A tryptophan, the only one at our site, lies among the helices of our target, a bacterial hemoglobin. It shares that surface with small nonpolar side chains, a phenylalanine and many charged residues.

Here is the target: MAIDDSDIRLVRKGWATAVAAADQTAQSFYANLFRIAPGTRPLFREDIDVQGRKLVETLDFIVDHLDELDTLLPAARDLAIRHTAYGVQTEHYDHVGTALITTLQDLLGRDFTDEDQAAWTRVYGTLSGQMIAATSA

And here is our starting antibody Fv: VH: QVQLKESGPGLVAPSQSLSITCTVSGFPLPMISVSWIRQPPGKGLEWLGVIRAGGSTAYNSAFLSRLSISKDNSKSQVFLKMNSLQTDDTAIYYCVRLTKTLESVWGAGTTVTVSS VL: DVLMTQTPLSLPVSLGDQASISCRSSQSLDDEDGFIVLEWYLQKPGQSPQLLIYKASRRASGVPDRFSGSGSGTDFTLKINRVEAEDLGLYYCFQYSHTPFTFGGGTKLEIK

Predicted complex (target, then binder):
């Protein structure tokens, strides 16, 4: 499988802005996630600042390797398997995707166009599909 | 957060091989690109090479014939091996995590002295 | 290989002066995605390099706001608004847009 080059560019452009405000991005993400899916709150019992930094570093790795799927997919699958130990279920991936895209809309405002949203949605759908498949029996 | 710690031999005789281990903690090594950088006494900083998250490597051409970088993801360790040491290979050796967007993270460095 | 040229090689200052250090690369450090992987380091005597600036213009955690970085393409500048004694040492620029990754030759910030 391959991720479209134009989608990669749009995702990397949006991420460059988001990562410049990394702490705010992580805080907004968790606020959005817990508003959208309150049932996810118990999954994050550890320090939210620590979780936020891990989130930012994980997203940065993902975005940087969107054109290197031989590196990205094994790492994403391993991450997904480890998340099952936290109680993460398949339905949580949809909530995470919605929270992430909402966070980008909040942060970027008018600079986050319908084309940007579509690119992020396609990329997240491809990656989450691979991660879910890695955890399913 | 990512932390890196070098462990090396300290003193090595000329013509021998150098082995240094970088232990990575706080984030999964398969998601990290690790570079090796050294600084000879009184001289500038010198990039030696990188092992990328996926395991591919690139090296400074001046060291290509005698340098190898490898890793063991299960131990969260990156290895530097340099053959045919000379006295001008005396330096502090660092492992460093570099990304395009986040601030770099350095180990504290380990001093290697090449002397008879 | 990308050659990184720093000027000046030595910069004598009085405490409280403004200091400016230039770094020029032999090819553009801008990439297609808009990233500029240019960093500035301070190395004090007997210490490891300390990251000051990443992405050409972002201050690293804990770095005072008297430090600022600017530039794009091939021309980059580090400025120190009011030099303090703790700022004295060797300054390096470093690029990792292109392999092999390369350092500048250094600029020594020292007292007149």
């Amino acid at each position: 499988m391959a991720i479209d080059d134009s989608d990669i560019r749009l995702v990397r452009k949006g991420w460059a802005t988001a990562v410049a405000a990394a702490d705010q991005t992580a805080q907004s993400f968790y606020a959005n996630l817990f508003r959208i899916a309150p049932g996810t709150r118990p999954l994050f019992r550890e320090d939210i600042d620590v979780q936020g930094r891990k989130l930012v570093e994980t997203l940065d790795f993902i975005v940087d390797h969107l054109d290197e799927l031989d590196t990205l997919l094994p790492a994403a699958r391993d991450l997904a398997i480890r998340h099952t130990a936290y109680g993460v279920q398949t339905e949580h991936y949809d909530h995470v995707g919605t929270a992430l895209i909402t966070t980008l809309q909040d942060l970027l405002g008018r600079d986050f166009t319908d084309e940007d949203q579509a690119a992020w949605t396609r990329v997240y759908g491809t990656l989450s599909g691979q991660m879910i498949a890695a955890t399913s029996a | 957060q990512v932390q890196l710690k070098e462990s090396g031999p300290g003193l090595v005789a000329p013509s021998q091989s150098l082995s240094i281990t970088c232990t990575v903690s706080g984030f999964p090594l398969p998601m990290i690109s690790v570079s090796w950088i050294r600084q000879p006494p009184g001289k500038g900083l010198e990039w030696l090479g990188v092992i990328r998250a996926g395991g591919s490597t690139a090296y400074n051409s001046a060291f290509l014939s005698r340098l190898s970088i490898s890793k063991d993801n299960s131990k969260s360790q990156v290895f530097l091996k340099m053959n045919s040491l000379q006295t001008d290979d005396t330096a502090i050796y660092y492992c460093v995590r570099l990304t395009k967007t986040l601030e770099s993270v350095w180990g504290a460095g380990t001093t290697v002295t090449v002397s008879s | 290989d990308v050659l990184m040229t720093q000027t000046p090689l030595s910069l004598p200052v009085s405490l409280g002066d403004q200091a400016s250090i230039s770094c020029r690369s032999s090819q553009s450090l801008d990439d297609e995605d808009g990233f500029i992987v240019l960093e500035w380091y301070l190395q004090k005597p007997g210490q490891s390099p300390q990251l000051l600036i990443y992405k050409a213009s972002r201050r690293a955690s804990g770095v005072p706001d008297r430090f600022s970085g600017s530039g794009s393409g091939t021309d980059f500048t580090l400025k120190i608004n009011r030099v303090e004694a703790e700022d004295l040492g060797l300054y390096y620029c470093f690029q990792y847009s292109h392999t092999p990754f390369t350092f500048g030759g250094g600029t020594k910030l020292e007292i007149k």

Numbering is sequential along each chain. Every structure and every effect on binding comes from computation, not from measurement.

At the start, heavy-chain Phe27 and Arg97 meet target Glu57, heavy-chain Met31 lies against target Phe61, and the third heavy-chain loop reaches target Asp60. The first light-chain loop faces target Arg12 and Ala16. This design is our first running best.

## Variant 1

We begin with methionine in place of heavy-chain Ala53. The predicted verdict on binding: much worse. The alanine, in the second heavy-chain loop, rests against target Phe61, and with methionine the antibody cannot be placed reliably. There may be room here for only a small side chain.

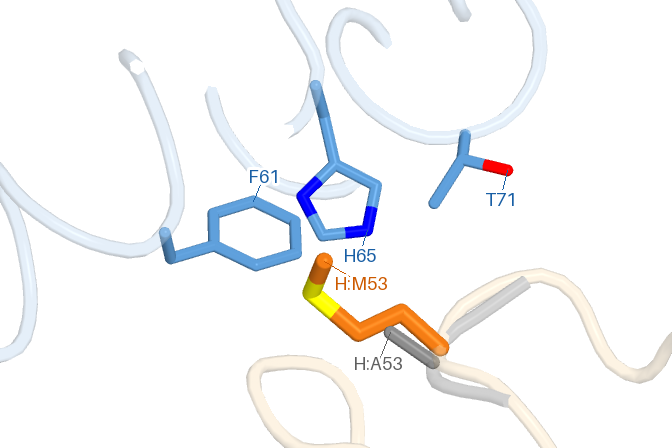
Methionine (orange) in place of heavy-chain Ala53 (gray), overlaid on the earlier pose near target Phe61, His65 and Thr71 (blue). Each close-up shows one of several predicted models, with close polar atoms joined by dashes; the description keeps to bonds found in a majority of the models.

## Variant 2

Introduced together, tyrosine in place of heavy-chain Phe27, aspartate in place of heavy-chain Leu102 and lysine in place of light-chain Asp33 produce a large predicted loss. No dependable complex emerges, but repulsion is plausible. Leu102 lies against the target's acidic Glu57 and Asp60, and Asp33 pairs with its basic Arg12.

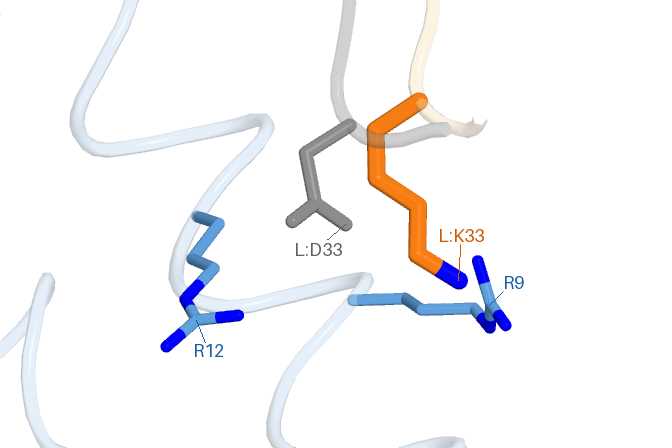
Lysine in place of light-chain Asp33, overlaid on the earlier pose near target Arg9 and Arg12.

## Variant 3

With threonine in place of heavy-chain Phe27, methionine in place of heavy-chain Gly54 and tyrosine in place of light-chain Asp33, modelled binding moves sharply downward. We remove a ring from target Glu57 and Thr58, add bulk beside target Thr71 and give up a salt bridge. The resulting arrangement is uncertain, and we cannot blame any one swap.

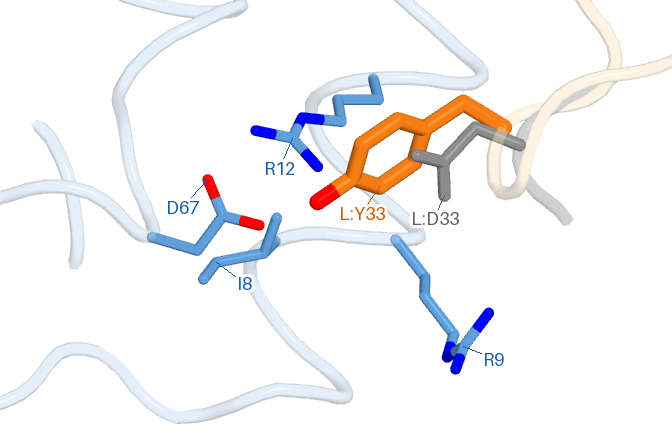
Tyrosine in place of light-chain Asp33, overlaid on the earlier pose near target Ile8, Arg9, Arg12 and Asp67.

## Variant 4

With phenylalanine in place of heavy-chain Met31, the binder is expected to fall far short of the running best. Methionine fits against target Phe61 and Ala75, while the variant finds no convincing position. Perhaps a flexible chain suits this nonpolar patch better than a rigid ring.

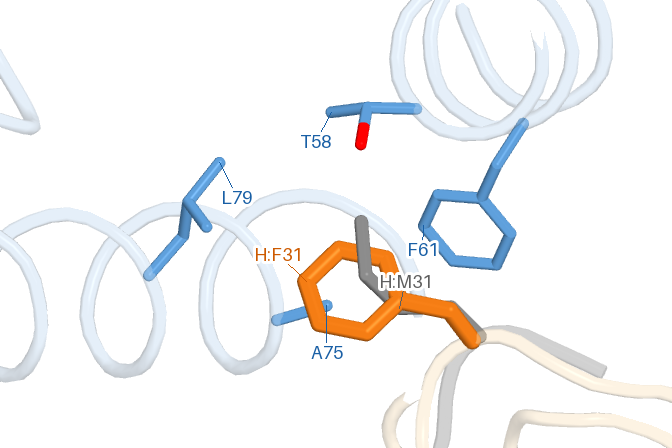
Phenylalanine in place of heavy-chain Met31, with target Thr58, Phe61, Ala75 and Leu79.

## Variant 5

With serine in place of heavy-chain Thr101, predicted binding surpasses that of the running best. Both residues touch target Val19 and hydrogen-bond to target Asp60, so the contacts don't explain why shedding a methyl group helps. We carry the serine forward.

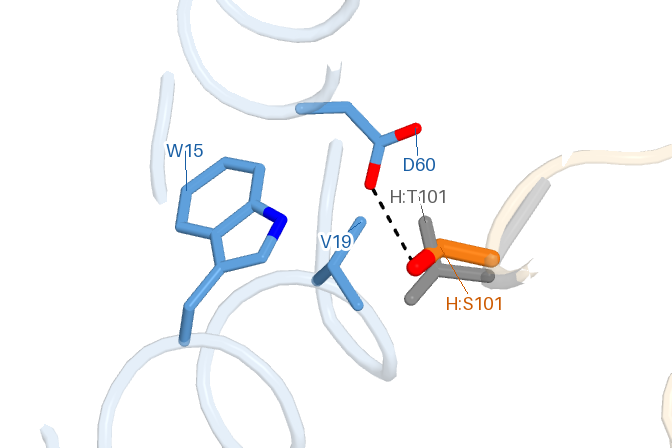
Serine in place of heavy-chain Thr101, with target Trp15, Val19 and Asp60.

## Variant 6

Next come tyrosine in place of heavy-chain Phe27, glycine in place of heavy-chain Arg97 and isoleucine in place of light-chain Phe35. The computed verdict: much weaker binding, with no trustworthy structure. Glycine cannot replace arginine's salt bridge to target Glu57, a likely cost, though the side chains against target Thr58 and Ala16 change too.

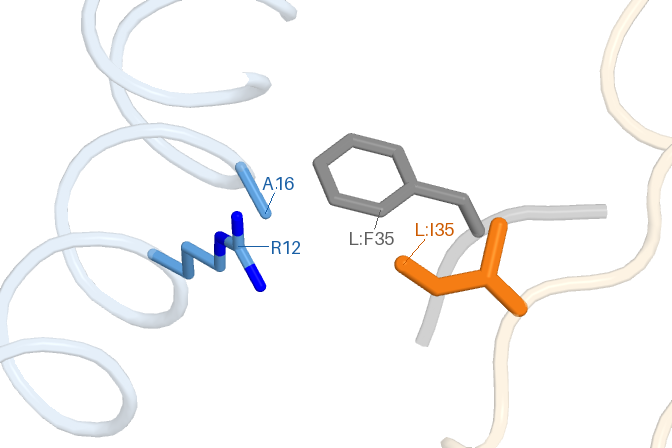
Isoleucine in place of light-chain Phe35, overlaid on the earlier pose near target Arg12 and Ala16.

## Variant 7

Lysine in place of heavy-chain Arg52, lysine in place of light-chain Glu32 and tyrosine in place of light-chain Asp33 together produce a predicted gain in binding. Position 52 has no consistent partner before or after. Glu32 had none either, but Lys32 forms a salt bridge with target Asp5 and a backbone hydrogen bond with target Arg9.

Tyr33 trades the salt bridge to target Arg12 for a hydrogen bond to Asp5 and broad contact along that helix, including Ile8 and Arg9. This wider grip may outweigh heavy-chain Ser101 loosening from target Val19 and Asp60. We keep all three swaps.

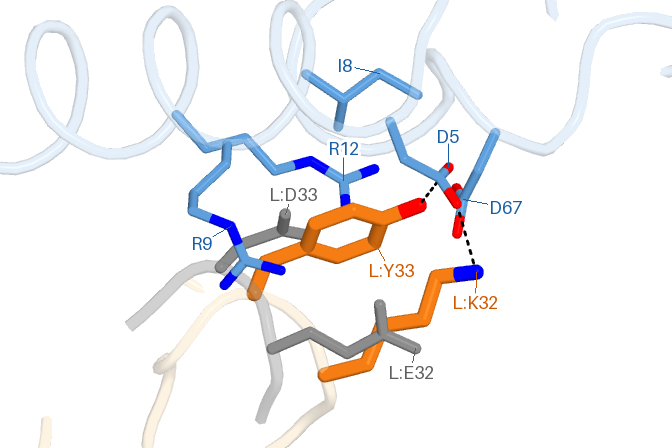
Lysine and tyrosine in place of light-chain Glu32 and Asp33 near target Asp5, Ile8, Arg9 and Arg12, with the old binder overlaid on the new pose.

## Variant 8

With arginine in place of heavy-chain Lys100 and methionine in place of light-chain Phe35, modelled binding moves upward. Arginine keeps the salt bridge to target Asp64 and adds a hydrogen bond to its backbone, probably because its branched tip offers more donors. Methionine stays against target Arg12 but leaves Ala16. Elsewhere, heavy-chain Thr99 gains a hydrogen bond to target Asp60. Both swaps join the running best, and either could be responsible.

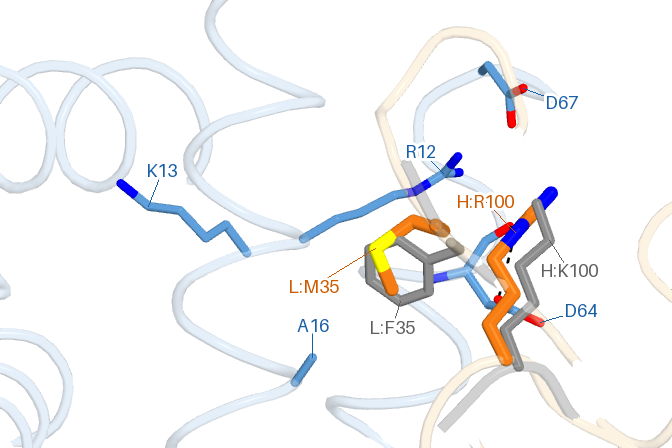
Arginine in place of heavy-chain Lys100 and methionine in place of light-chain Phe35, with target Arg12, Ala16 and Asp64.

## Variant 9

Given glutamine in place of heavy-chain Phe27 and threonine in place of heavy-chain Leu102, the binder is expected to underperform badly. Position 27 lets go of target Thr58, and position 102 of target Asp60. Heavy-chain Arg97 also loses its salt bridge, and its neighbors Thr99 and Arg100 lose hydrogen bonds. The larger nonpolar residues may hold those polar contacts in position.

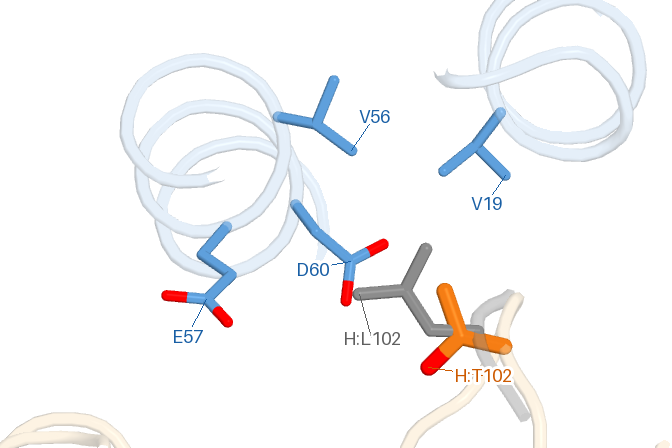
Threonine in place of heavy-chain Leu102, with target Val19, Val56, Glu57 and Asp60.

## Variant 10

With lysine in place of heavy-chain Arg100 and tyrosine in place of both heavy-chain Leu102 and light-chain Arg58, predicted binding trails the running best. Tyr102 leaves target Asp60 for Ala22, Val56 and Glu57. Lysine lacks the salt bridge to target Asp64 here, and Tyr58 lacks arginine's hydrogen bond to the backbone of target Ala16. Extra packing apparently does not compensate.

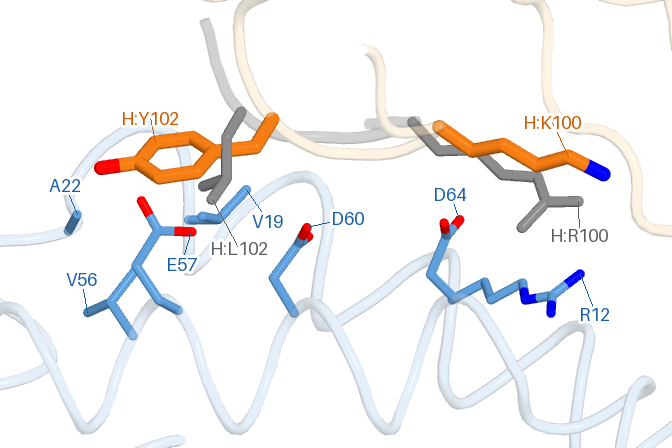
Lysine and tyrosine in place of heavy-chain Arg100 and Leu102, with target Val19, Val56, Asp60 and Asp64.

## Variant 11

Now take threonine in place of heavy-chain Pro30, glycine in place of heavy-chain Arg97 and alanine in place of light-chain Lys32. The modelled verdict: far worse, with the complex unresolved. Salt bridges to target Glu57 and Asp5 become impossible. The proline only grazes target Phe61, but may shape its own loop.

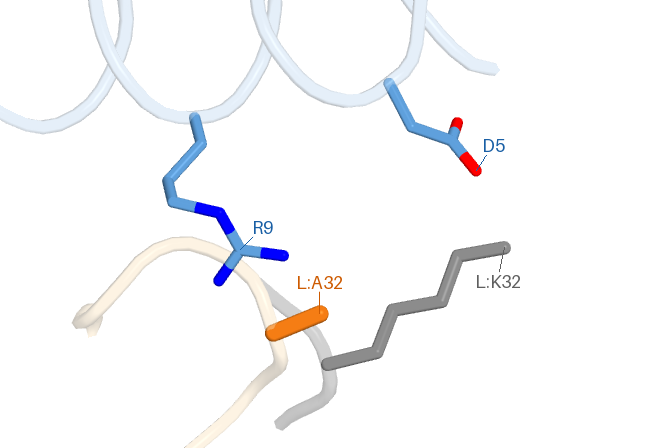
Alanine in place of light-chain Lys32, overlaid on the earlier pose near target Asp5 and Arg9.

## Variant 12

Isoleucine in place of heavy-chain Val34 and arginine in place of heavy-chain Lys52 produce essentially no change in predicted binding. Neither residue at 34 holds onto the target. Lys52 by now pairs with target Glu68 and arginine does not, so that bridge seems dispensable. The running best stands.

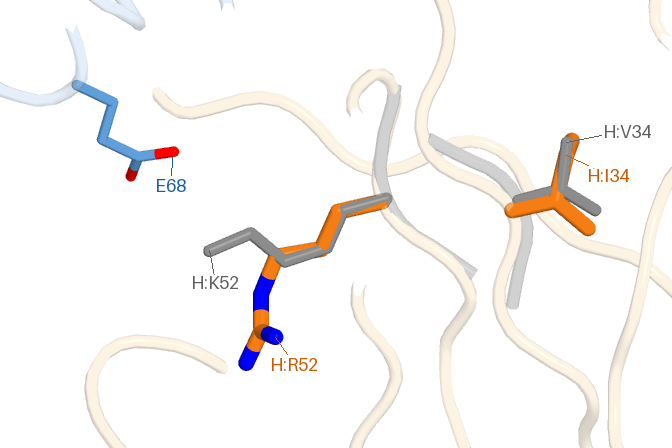
Isoleucine and arginine in place of heavy-chain Val34 and Lys52, with target Glu68.

## Variant 13

With phenylalanine in place of heavy-chain Met31, lysine in place of heavy-chain Arg100 and glutamate in place of light-chain Lys32, computed binding moves downward. This time the ring is accommodated, keeping target Phe61 and exchanging Thr58 for Ala75 and Leu79. The salt bridges to target Asp64 and Asp5 disappear, which may explain the loss.

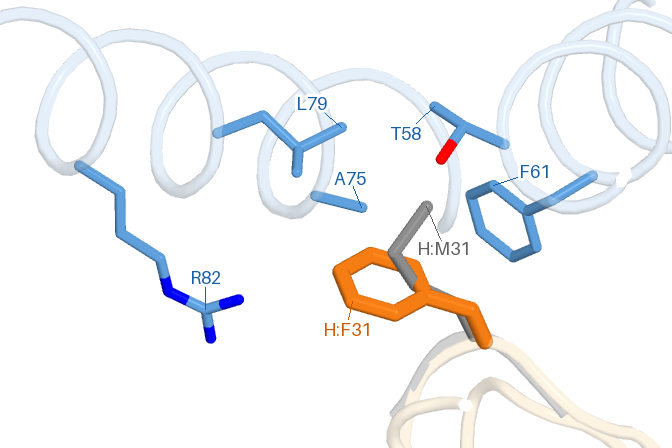
Phenylalanine in place of heavy-chain Met31, with target Phe61, Ala75, Leu79 and Arg82.

## Variant 14

With leucine in place of light-chain Arg58, the binder is expected to track the running best closely. Leucine only brushes target Ala20 and loses the hydrogen bond to the backbone of target Ala16. Light-chain Lys55 takes up that bond, possibly covering the loss. We stay with arginine.

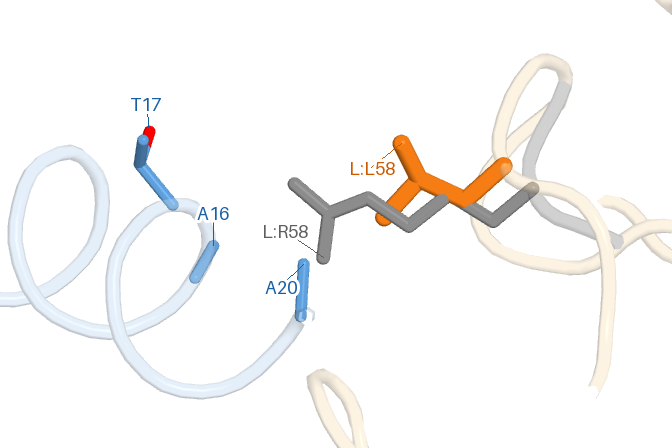
Leucine in place of light-chain Arg58, with target Ala16, Thr17 and Ala20.

## Variant 15

With tryptophan in place of both heavy-chain Ser101 and light-chain Tyr33, and isoleucine in place of heavy-chain Leu102, predicted binding falls behind the running best. Trp101 spreads over target Trp15 and its surroundings, which serine merely skims. But Ile102 loses target Val19, and Trp33 hydrogen-bonds to target Asp67 instead of Asp5. Notice that broader contact need not mean a better design.

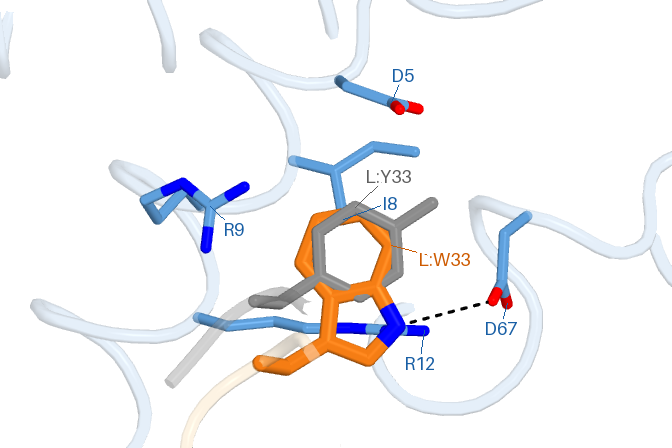
Tryptophan in place of light-chain Tyr33, with target Asp5, Ile8, Arg9 and Asp67.

## Variant 16

Consider arginine in place of heavy-chain Phe27 and valine in place of heavy-chain Met31. The predicted verdict: much weaker binding. We have no reliable structure to inspect, but the original pair covers target Glu57, Thr58 and Phe61. A charged chain and a short branched one probably cannot reproduce that fit.

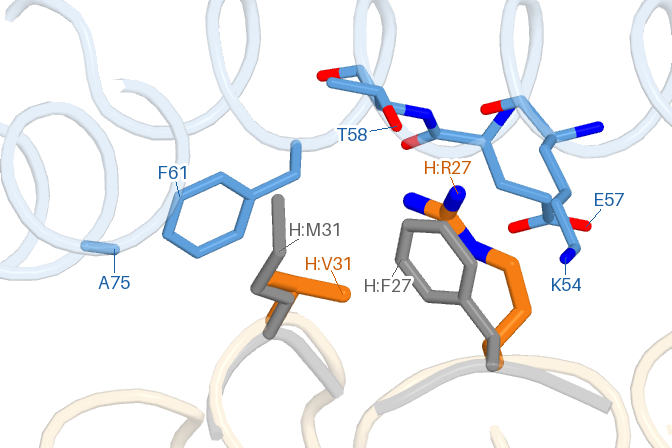
Arginine and valine in place of heavy-chain Phe27 and Met31, overlaid on the earlier pose near target Glu57, Thr58 and Phe61.

## Variant 17

Phenylalanine in place of heavy-chain Met31, methionine in place of heavy-chain Ser101 and glutamate in place of light-chain Lys32 produce a loss in modelled binding. Phe31 again reaches target Leu79, and Met101 settles against target Arg12, Trp15 and Ala16. Glu32, however, forfeits the bridge to target Asp5 and sits near target Asp67, where repulsion may contribute.

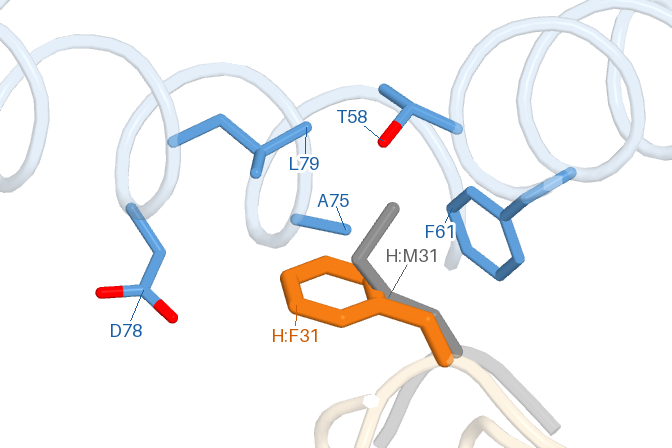
Phenylalanine in place of heavy-chain Met31, with target Phe61, Ala75, Asp78 and Leu79.

## What this target wants

Our best design overall is variant 8: VH: QVQLKESGPGLVAPSQSLSITCTVSGFPLPMISVSWIRQPPGKGLEWLGVIKAGGSTAYNSAFLSRLSISKDNSKSQVFLKMNSLQTDDTAIYYCVRLTRSLESVWGAGTTVTVSS VL: DVLMTQTPLSLPVSLGDQASISCRSSQSLDDKYGMIVLEWYLQKPGQSPQLLIYKASRRASGVPDRFSGSGSGTDFTLKINRVEAEDLGLYYCFQYSHTPFTFGGGTKLEIK

It carries heavy-chain Lys52, Arg100 and Ser101 with light-chain Lys32, Tyr33 and Met35. It is predicted to bind far better than the start, and its interface is modelled with confidence.

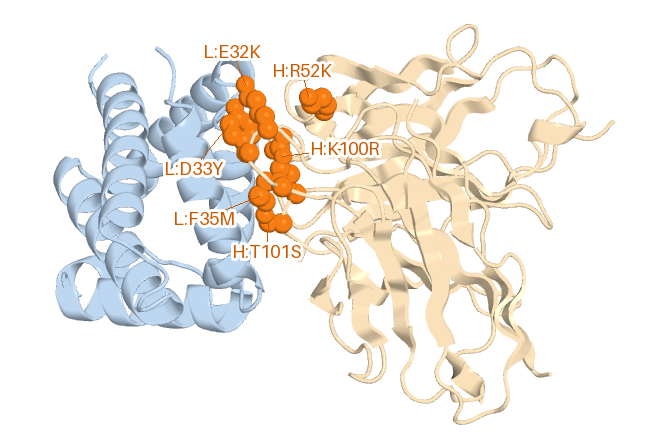
The final complex, with the target pale blue, the binder pale orange and side chains changed from the start as orange spheres.

The predictions favor positive side chains facing the target's acids: heavy-chain Arg97 at Glu57, heavy-chain Arg100 at Asp64 and light-chain Lys32 at Asp5. They also favor nonpolar packing, with heavy-chain Phe27 and a flexible Met31 over target Thr58 and Phe61, and heavy-chain Leu102 against target Val19 and Asp60. Light-chain Tyr33 adds a hydrogen-bonding ring along the helix bearing target Asp5. Most of this evidence comes from combined swaps, so individual contributions remain inferences.

Single swaps favor small residues at heavy-chain 53 and 101, and suggest some freedom at light-chain 58. What the predictions discourage is removing or reversing the charges facing target Asp5 and Glu57, putting a ring at heavy-chain 31, or making heavy-chain 27 and 102 polar.